# Fitting a minibinder to an HNH nuclease

A phenylalanine sits in a loop of the target, an HNH nuclease from Micrococcales, just ahead of a pair of glycines. Its ring is a landmark of the site approached here by a helical minibinder of 93 residues. All structures and effects on binding come from computation, and none has been checked by experiment.

Target sequence: MASDPRRANSTKRDRLKRRVWREENVCHLCGQWVDKRLPRYLPGSPTLDELVPISFGGSPFERENVRLCHFWCNRVRGTSPVSMARERLTNPPPRFGADGQRISTELEPVSSRSWLG

Starting binder: SKLLERLDELRRKYERLAAEAIKSGKTRRESYEARVRLFEAHGEEVYWVMEEMIKDFIKRQGVDPDSKEGRALTDELLSSLSPDEVKRLYREN

In silico complex, binder last:
Amino acid sequence: MASDPRRANSTKRDRLKRRVWREENVCHLCGQWVDKRLPRYLPGSPTLDELVPISFGGSPFERENVRLCHFWCNRVRGTSPVSMARERLTNPPPRFGADGQRISTELEPVSSRSWLG
Amino acid sequence: SKLLERLDELRRKYERLAAEAIKSGKTRRESYEARVRLFEAHGEEVYWVMEEMIKDFIKRQGVDPDSKEGRALTDELLSSLSPDEVKRLYREN
């Protein structure tokens, strides 16, 4: 049987993800609990965050380089250092409902221009 | 182009230091720990340059980068774009 290179990489990422889900329970950026039952791509959904971003040569497959994170917190961090992201994400930390949506904790984080959609 | 030169300089410096860290690591863990420390020290400076480039882009689009709207947009773009994407945005606009 021929192996699919993308499936082999996906398998390694999935194994790493299961290990992280087993070993960690809070988002390493904001410190809040992560509901691992949520489907992918909701703001509160679990994801992996790379300590050294891939664009800076970090590996997406090394346990030493990944930590548990909320999807939204990962997006807020972008490629910034963990220390900078934590300053933004712990004062106050974000809150997520049981449906995985972000609960507004600020007065008015409104953008009238949706450049990214 | 002063910001473009600065970003390129920081990227070259990071690439050189990262290559040195890879060669100097005795174990995989030691190599990764050194790379994380390098990124934490270096990445903040890169991030500040990226922020300035994005603010300039926003200003050119007619939005005050210091307004509530401008700061929200800056944060959105910083979270969404890689350094290479920021460079393209800055140069093309």

That ring is target Phe56, and the starting binder meets it with Tyr14 from helix 1 and with Phe39 and Val46 from helix 2. Helix 2 supplies most of the remaining interface, including a salt bridge from Arg28 to target Glu62 and hydrogen bonds from Glu40 to target Val82 and Ser83.

Every replacement is in the binder. Each mutant is built on and compared with the baseline, the best design up to that point.

## Glu76→Asp

How does Glu76→Asp, in helix 3, measure up against the baseline?

Result: It probably matches the baseline in predicted binding.

Glu76 has no lasting contact with the target, whereas the shorter aspartate forms a salt bridge with target Arg75. An exposed charge pair may do little more than repay the cost of shedding water. The baseline keeps Glu76.

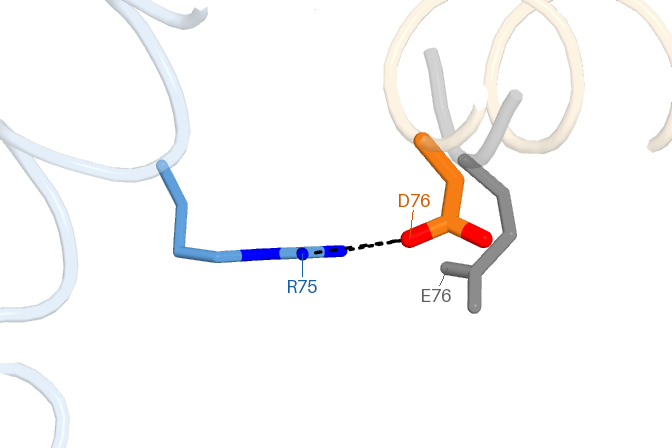
Glu76→Asp near target Arg75, with the old binder overlaid on the new pose, the old side chain gray, the new one orange and target residues blue. Here and below, any dashes link polar atoms that lie close in one sampled model; the description keeps to bonds found in a majority of the models.

## Arg11→Trp

How does Arg11→Trp, in helix 1, affect the favorability of binding?

Result: Predicted favorability goes up by a large margin.

The arginine makes no consistent contact, but tryptophan lies against target Phe56. Its broad ring system probably helps shield the phenylalanine from water, extending the nonpolar cluster already there. Elsewhere, binder Tyr32 gains contact with target Glu64, and the backbone of binder Leu78 hydrogen-bonds to target Thr79. This mutant becomes the baseline.

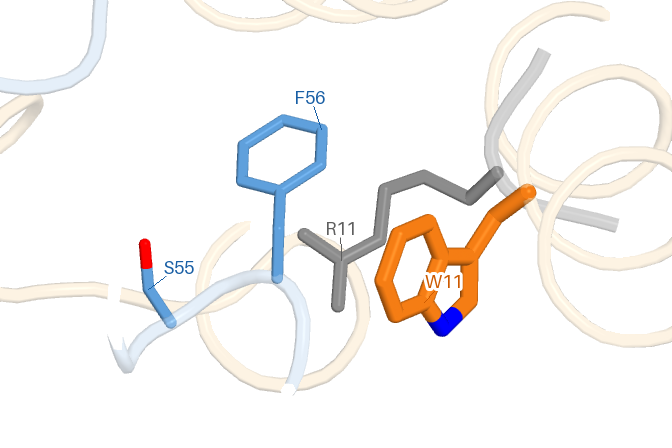
Arg11→Trp beside target Ser55 and Phe56.

## Phe39→Met, Glu40→Tyr, Tyr47→Arg and Glu51→Met

What happens to predicted affinity with Phe39→Met, Glu40→Tyr, Tyr47→Arg and Glu51→Met, all in helix 2?

Result: Predicted affinity falls sharply.

The mutant cannot be placed reliably on the target, so only the old contacts offer clues. Phe39 nestles among target Pro53, Phe56, Ser80 and Pro81. Glu40 hydrogen-bonds to the backbone of target Val82 and Ser83, where a carboxylate is well suited to accept bonds from amide groups. Tyr47 covers target Thr79, Ser80 and Met84, while Glu51 only grazes target Arg113. Disturbing so much of the central helix plausibly explains the loss, though no single replacement can be blamed. None is kept.

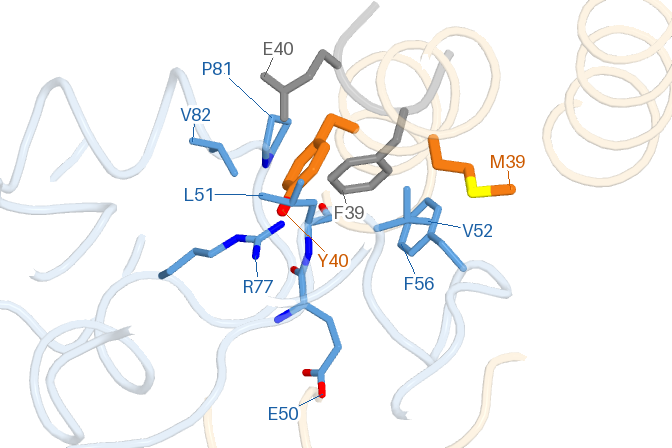
Phe39→Met and Glu40→Tyr overlaid on the earlier pose, near target Val52, Phe56, Pro81 and Val82.

## Ser79→Tyr

Can you order Ser79→Tyr, in helix 3, without worrying about losing binding?

Result: No, binding is predicted to drop steeply.

The serine just brushes target Gly78 and Thr79. Tyrosine rests against that glycine and hydrogen-bonds to target Asn74, and binder Pro83 reaches target Phe56, but the whole pose shifts. In this baseline, making room for the ring may cost more than the added contacts return. Ser79 stays for now.

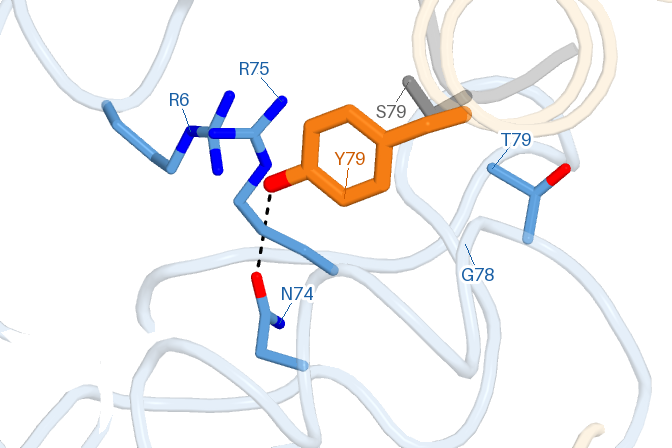
Ser79→Tyr among target Arg6, Asn74, Gly78 and Thr79.

## Arg28→Gln

How does binding shift, if at all, with Arg28→Gln in helix 2?

Result: Predicted binding does not shift appreciably.

The salt bridge to target Glu62 becomes a hydrogen bond to the same residue. A neutral donor seems to serve about as well as a positive charge here. The baseline retains Arg28.

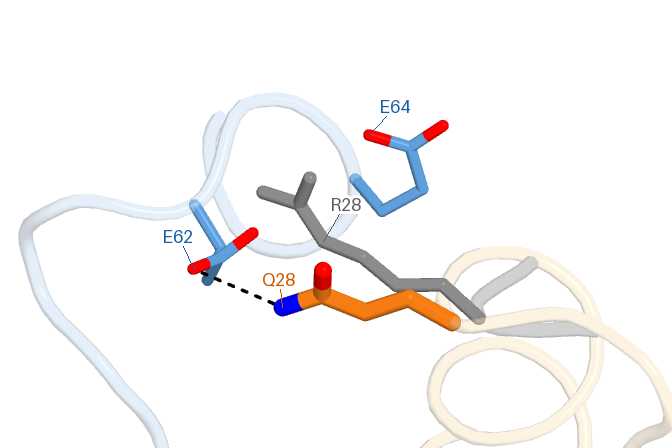
Arg28→Gln facing target Glu62 and Glu64.

## Tyr32→Leu, Phe39→Arg, Arg71→Lys and Asp75→Glu

How does a mutant with Tyr32→Leu, Phe39→Arg, Arg71→Lys and Asp75→Glu bind compared with the baseline?

Result: It is predicted to bind far more weakly.

No dependable pose emerges. In the baseline, Tyr32 of helix 2 lies across target Glu62, Glu64 and Asn65. In helix 3, Arg71 and Asp75 touch target Ser112, and Asp75 pairs with target Arg113; both replacements there preserve charge. Phe39→Arg is the most suspect on chemical grounds, since it brings a charge into a largely nonpolar patch, but it is not tested alone. The baseline is unchanged.

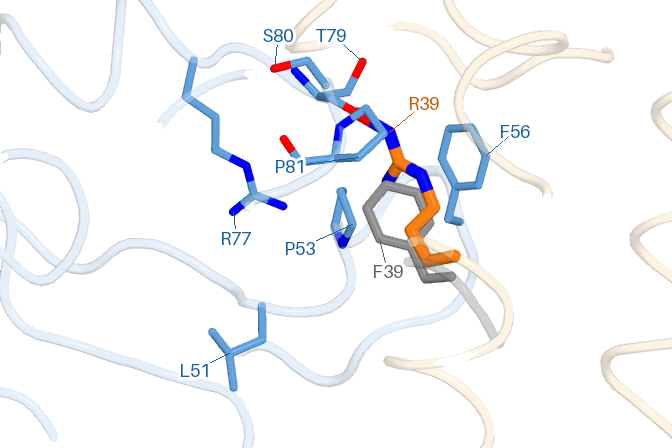
Phe39→Arg near target Pro53, Phe56, Ser80 and Pro81.

## Glu92→Arg

How does Glu92→Arg, near the binder's C-terminus, perform against the baseline?

Result: It is expected to bind about equally well.

Neither side chain holds a contact with the target, which probably explains why even reversing the charge matters little. The replacement is not adopted here.

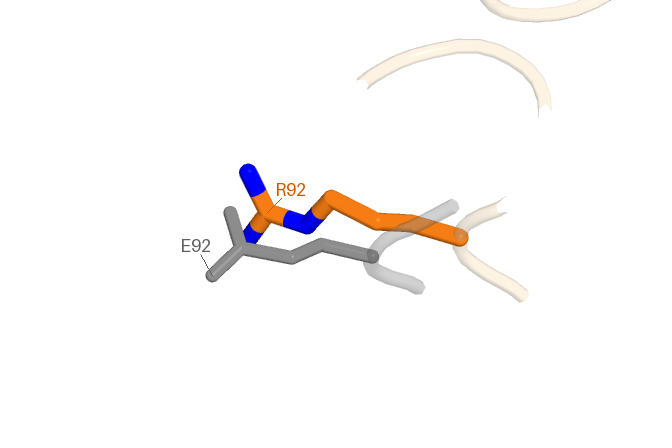
Glu92→Arg, with no target residue close enough to be drawn.

## Ser82→His

What does Ser82→His, in the loop after helix 3, do to the favorability of binding?

Result: Computed favorability goes down a long way.

The serine sits against target Ser55, next to Phe56, and with histidine the binder has no trustworthy placement. The larger ring may crowd the target loop or upset the binder's own turn, but without a pose these remain guesses. Ser82 stays.

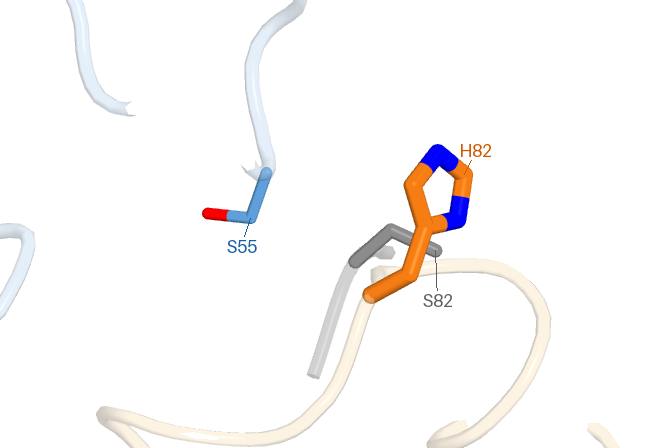
Ser82→His overlaid on the earlier pose, next to target Ser55.

## Tyr32→Arg, Tyr47→Glu, Asp75→Tyr and Leu81→Val

How does predicted affinity respond to Tyr32→Arg, Tyr47→Glu, Asp75→Tyr and Leu81→Val?

Result: Predicted affinity falls heavily.

The mutant's position on the target is uncertain. Both helix 2 tyrosines give way to charged residues, Asp75 can no longer form its salt bridge with target Arg113, and loop residue Leu81, which skims target Ser55, is shortened. A carboxylate at binder position 47 may be a poor partner for the surface around target Thr79 and Met84, although the effects cannot be separated. All are discarded.

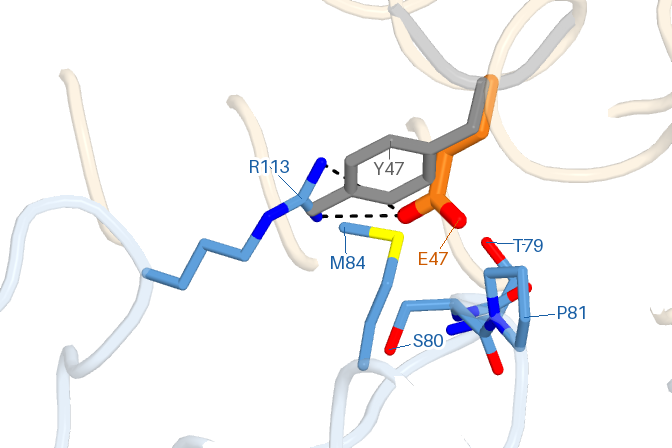
Tyr47→Glu near target Thr79, Ser80, Pro81 and Met84.

## Arg71→Pro

Could you order Arg71→Pro, in helix 3, and expect to keep binding?

Result: Yes, predicted binding holds steady.

Arginine leans on target Ser112, whereas proline makes only glancing contact with target Ser112 and Arg113. Binder Tyr32 also gains a hydrogen bond to target Asn65. Proline often disrupts helices, but it may be tolerated because this position is near the start of one. With no clear gain, Arg71 remains.

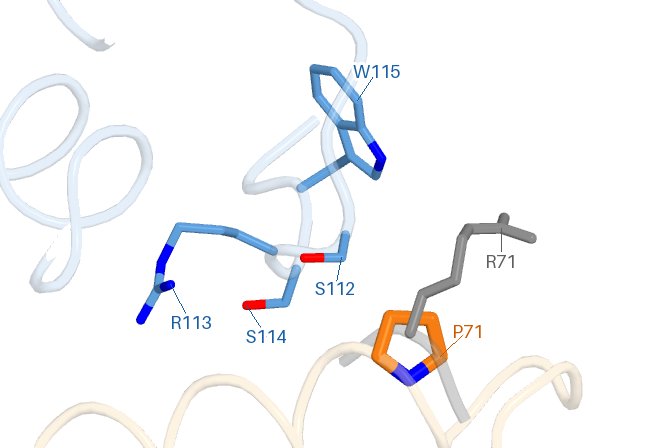
Arg71→Pro beside target Ser112 and Arg113.

## Leu78→Phe

Which way, if any, does binding move with Leu78→Phe in helix 3?

Result: Predicted binding shifts downward.

With leucine, the binder's backbone hydrogen-bonds to target Thr79. Phenylalanine presses against that threonine instead, and the bond is absent. The bulkier ring may fit less comfortably at this spot, so added nonpolar surface brings no benefit. Leu78 is retained.

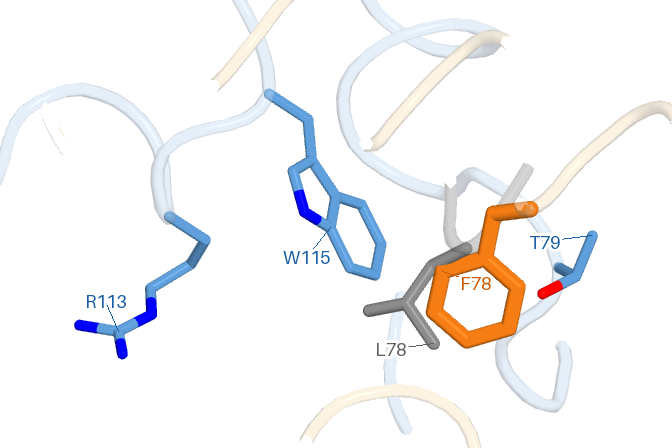
Leu78→Phe near target Thr79, Arg113 and Trp115.

## Tyr32→Ser, Ser79→Tyr, Glu85→Asp and Glu92→Arg

Compared with the baseline, how does a mutant with Tyr32→Ser, Ser79→Tyr, Glu85→Asp and Glu92→Arg bind?

Result: It is predicted to bind more tightly.

Ser32 trades the tyrosine's broad contact with target Glu62, Glu64 and Asn65 for a hydrogen bond to Glu62. Tyr79 again rests on target Gly78, but now also lies against target Arg6 and hydrogen-bonds to it. Position 85, in helix 4, and position 92 stay clear of the target before and after.

On its own, Ser79→Tyr lowers predicted binding greatly, so its effect appears to depend on its companions. Perhaps the smaller residue at 32 lets the binder settle in a way that accommodates the ring, though no mutant isolates that idea. All four replacements enter the baseline.

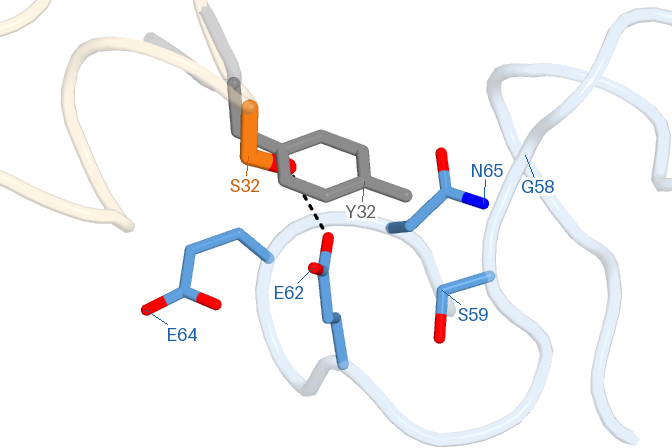
Tyr32→Ser near target Ser59, Glu62, Glu64 and Asn65.

## Phe39→Leu, Glu51→Ile, Asp75→Gly and Leu78→Tyr

How does the combination of Phe39→Leu, Glu51→Ile, Asp75→Gly and Leu78→Tyr compare with the baseline?

Result: It probably underperforms badly in predicted binding.

No convincing complex is found. Glu51 and Asp75 have no regular target partners in this baseline, though glycine could loosen helix 3. Leucine at 39 may underfill the space bounded by target Val52, Pro53, Phe56, Ser80 and Pro81. Tyrosine at 78 puts a ring where phenylalanine has already fared poorly. Any of these could contribute, and none is carried forward.

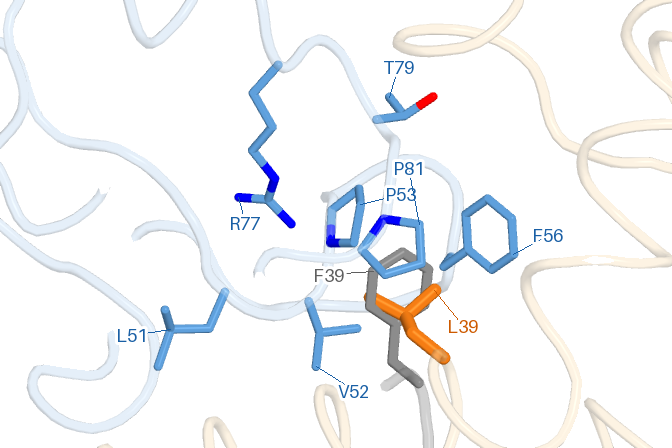
Phe39→Leu overlaid on the earlier pose, among target Val52, Pro53, Phe56 and Pro81.

## Asp75→Leu

How is the favorability of binding affected by Asp75→Leu in helix 3?

Result: It is essentially unaffected in the prediction.

The aspartate is no longer engaged with the target, and leucine only brushes target Arg75 and Ser114. Such light contact probably buries too little surface to matter. The binder keeps Asp75.

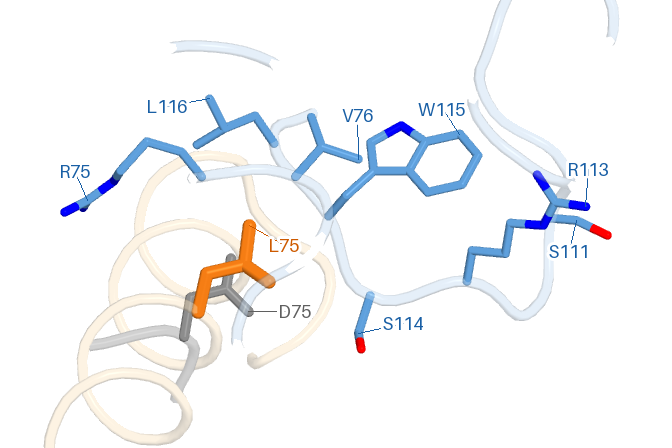
Asp75→Leu near target Arg75, Arg113 and Ser114.

## Tyr47→Leu

What change in predicted affinity comes from Tyr47→Leu in helix 2?

Result: Predicted affinity rises.

Tyrosine lies over target Thr79 and Ser80. Leucine keeps the threonine contact and reaches target Phe56, so a compact, branched side chain seems to fit the nonpolar cluster better. Binder Arg28 takes over contact with target Glu64 from binder Arg29. The gain comes even though binder Trp48 loses target Met84 and the Leu78 backbone loses its bond to target Thr79, suggesting that neither contact is essential. This mutant becomes the baseline.

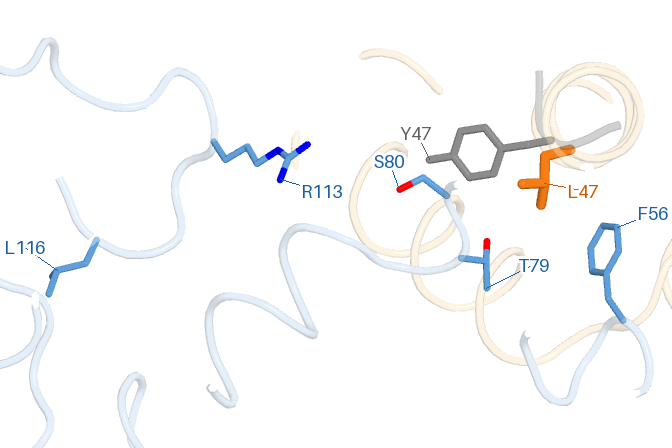
Tyr47→Leu beside target Phe56, Thr79 and Ser80.

## Val46→Met

Can you order Val46→Met, in helix 2, without fear of weaker binding?

Result: Yes, binding is expected to hold steady.

Both side chains touch target Phe56. With methionine, binder Pro83 gains contact with that ring while binder Tyr14 loses it, so the longer side chain seems to rearrange the cluster without improving it. Val46 stays.

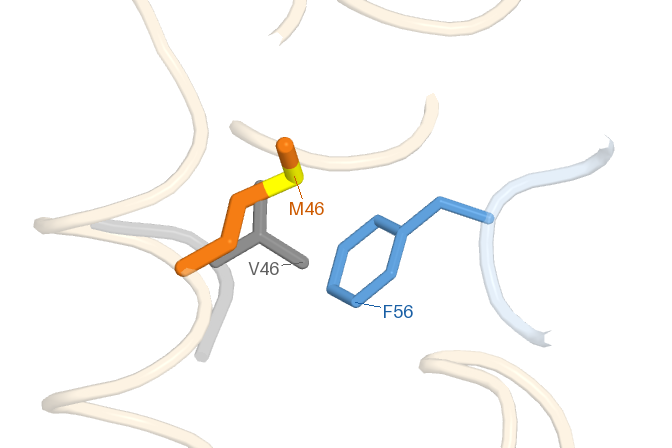
Val46→Met against target Phe56.

## Trp11→Leu, Tyr14→Val, Glu44→Asp and Leu47→Tyr

How does binding shift, if at all, with Trp11→Leu, Tyr14→Val, Glu44→Asp and Leu47→Tyr?

Result: Predicted binding shifts far downward.

The mutant lacks a credible pose. Trp11, Tyr14 and Leu47 all touch target Phe56 in the baseline, and Glu44 lies against target Met84. Shrinking both helix 1 aromatics while undoing the favorable leucine probably dismantles much of the phenylalanine's enclosure, though each replacement's share is unknown. The baseline stands.

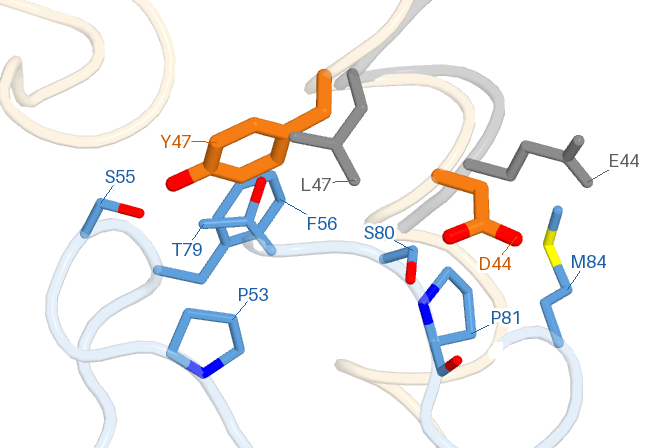
Leu47→Tyr and Glu44→Asp overlaid on the earlier pose, near target Phe56, Thr79, Ser80 and Met84.

## The resulting design

The best design carries Arg11→Trp, Tyr32→Ser, Tyr47→Leu, Ser79→Tyr, Glu85→Asp and Glu92→Arg. It is predicted to bind far better than the starting binder, and its interface is modeled with confidence.

Final binder: SKLLERLDELWRKYERLAAEAIKSGKTRRESSEARVRLFEAHGEEVLWVMEEMIKDFIKRQGVDPDSKEGRALTDELLYSLSPDDVKRLYRRN

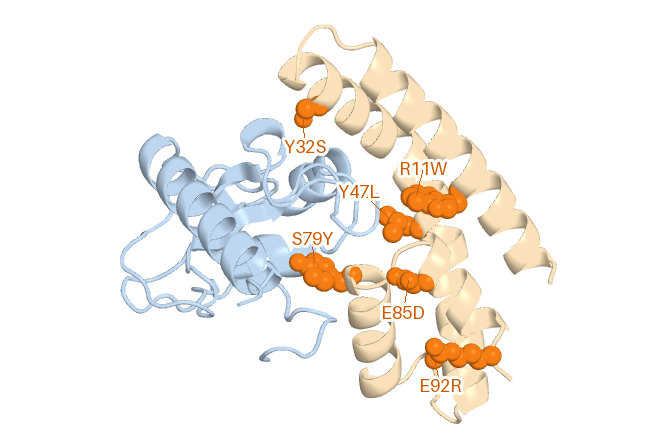
The whole final complex, with the target pale blue, the binder pale orange and side chains that differ from the start as orange spheres.

## What this target wants from a binder

Above all, the predictions favor a nonpolar enclosure for target Phe56, formed by binder Trp11, Tyr14, Phe39, Val46, Leu47 and Met50. The clearest evidence supports a large aromatic at 11 and leucine over tyrosine at 47, while 46 accepts valine or methionine. Phe39 is worth preserving: every mutant that replaces it fares far worse, although each carries other replacements too.

Around this core, binder Val36 covers target Leu51 and Val52, and binder Glu44 meets target Met84. Binder Arg35 hydrogen-bonds to the backbone of target Gly57, and binder Glu40 to target Val82 and Ser83. These contacts persist from start to finish, but none is tested alone. Facing target Glu62 and Glu64, the predictions allow arginine or glutamine at 28. They favor serine at 32 and tyrosine at 79, against target Gly78, only as part of the combination in which they arrive.

The predictions argue against histidine at 82, a ring at 78, tyrosine at 79 by itself and, less certainly, charges at 39 or 47. Single replacements at the peripheral binder positions 71, 75, 76 and 92 make little predicted difference, even when one adds a salt bridge.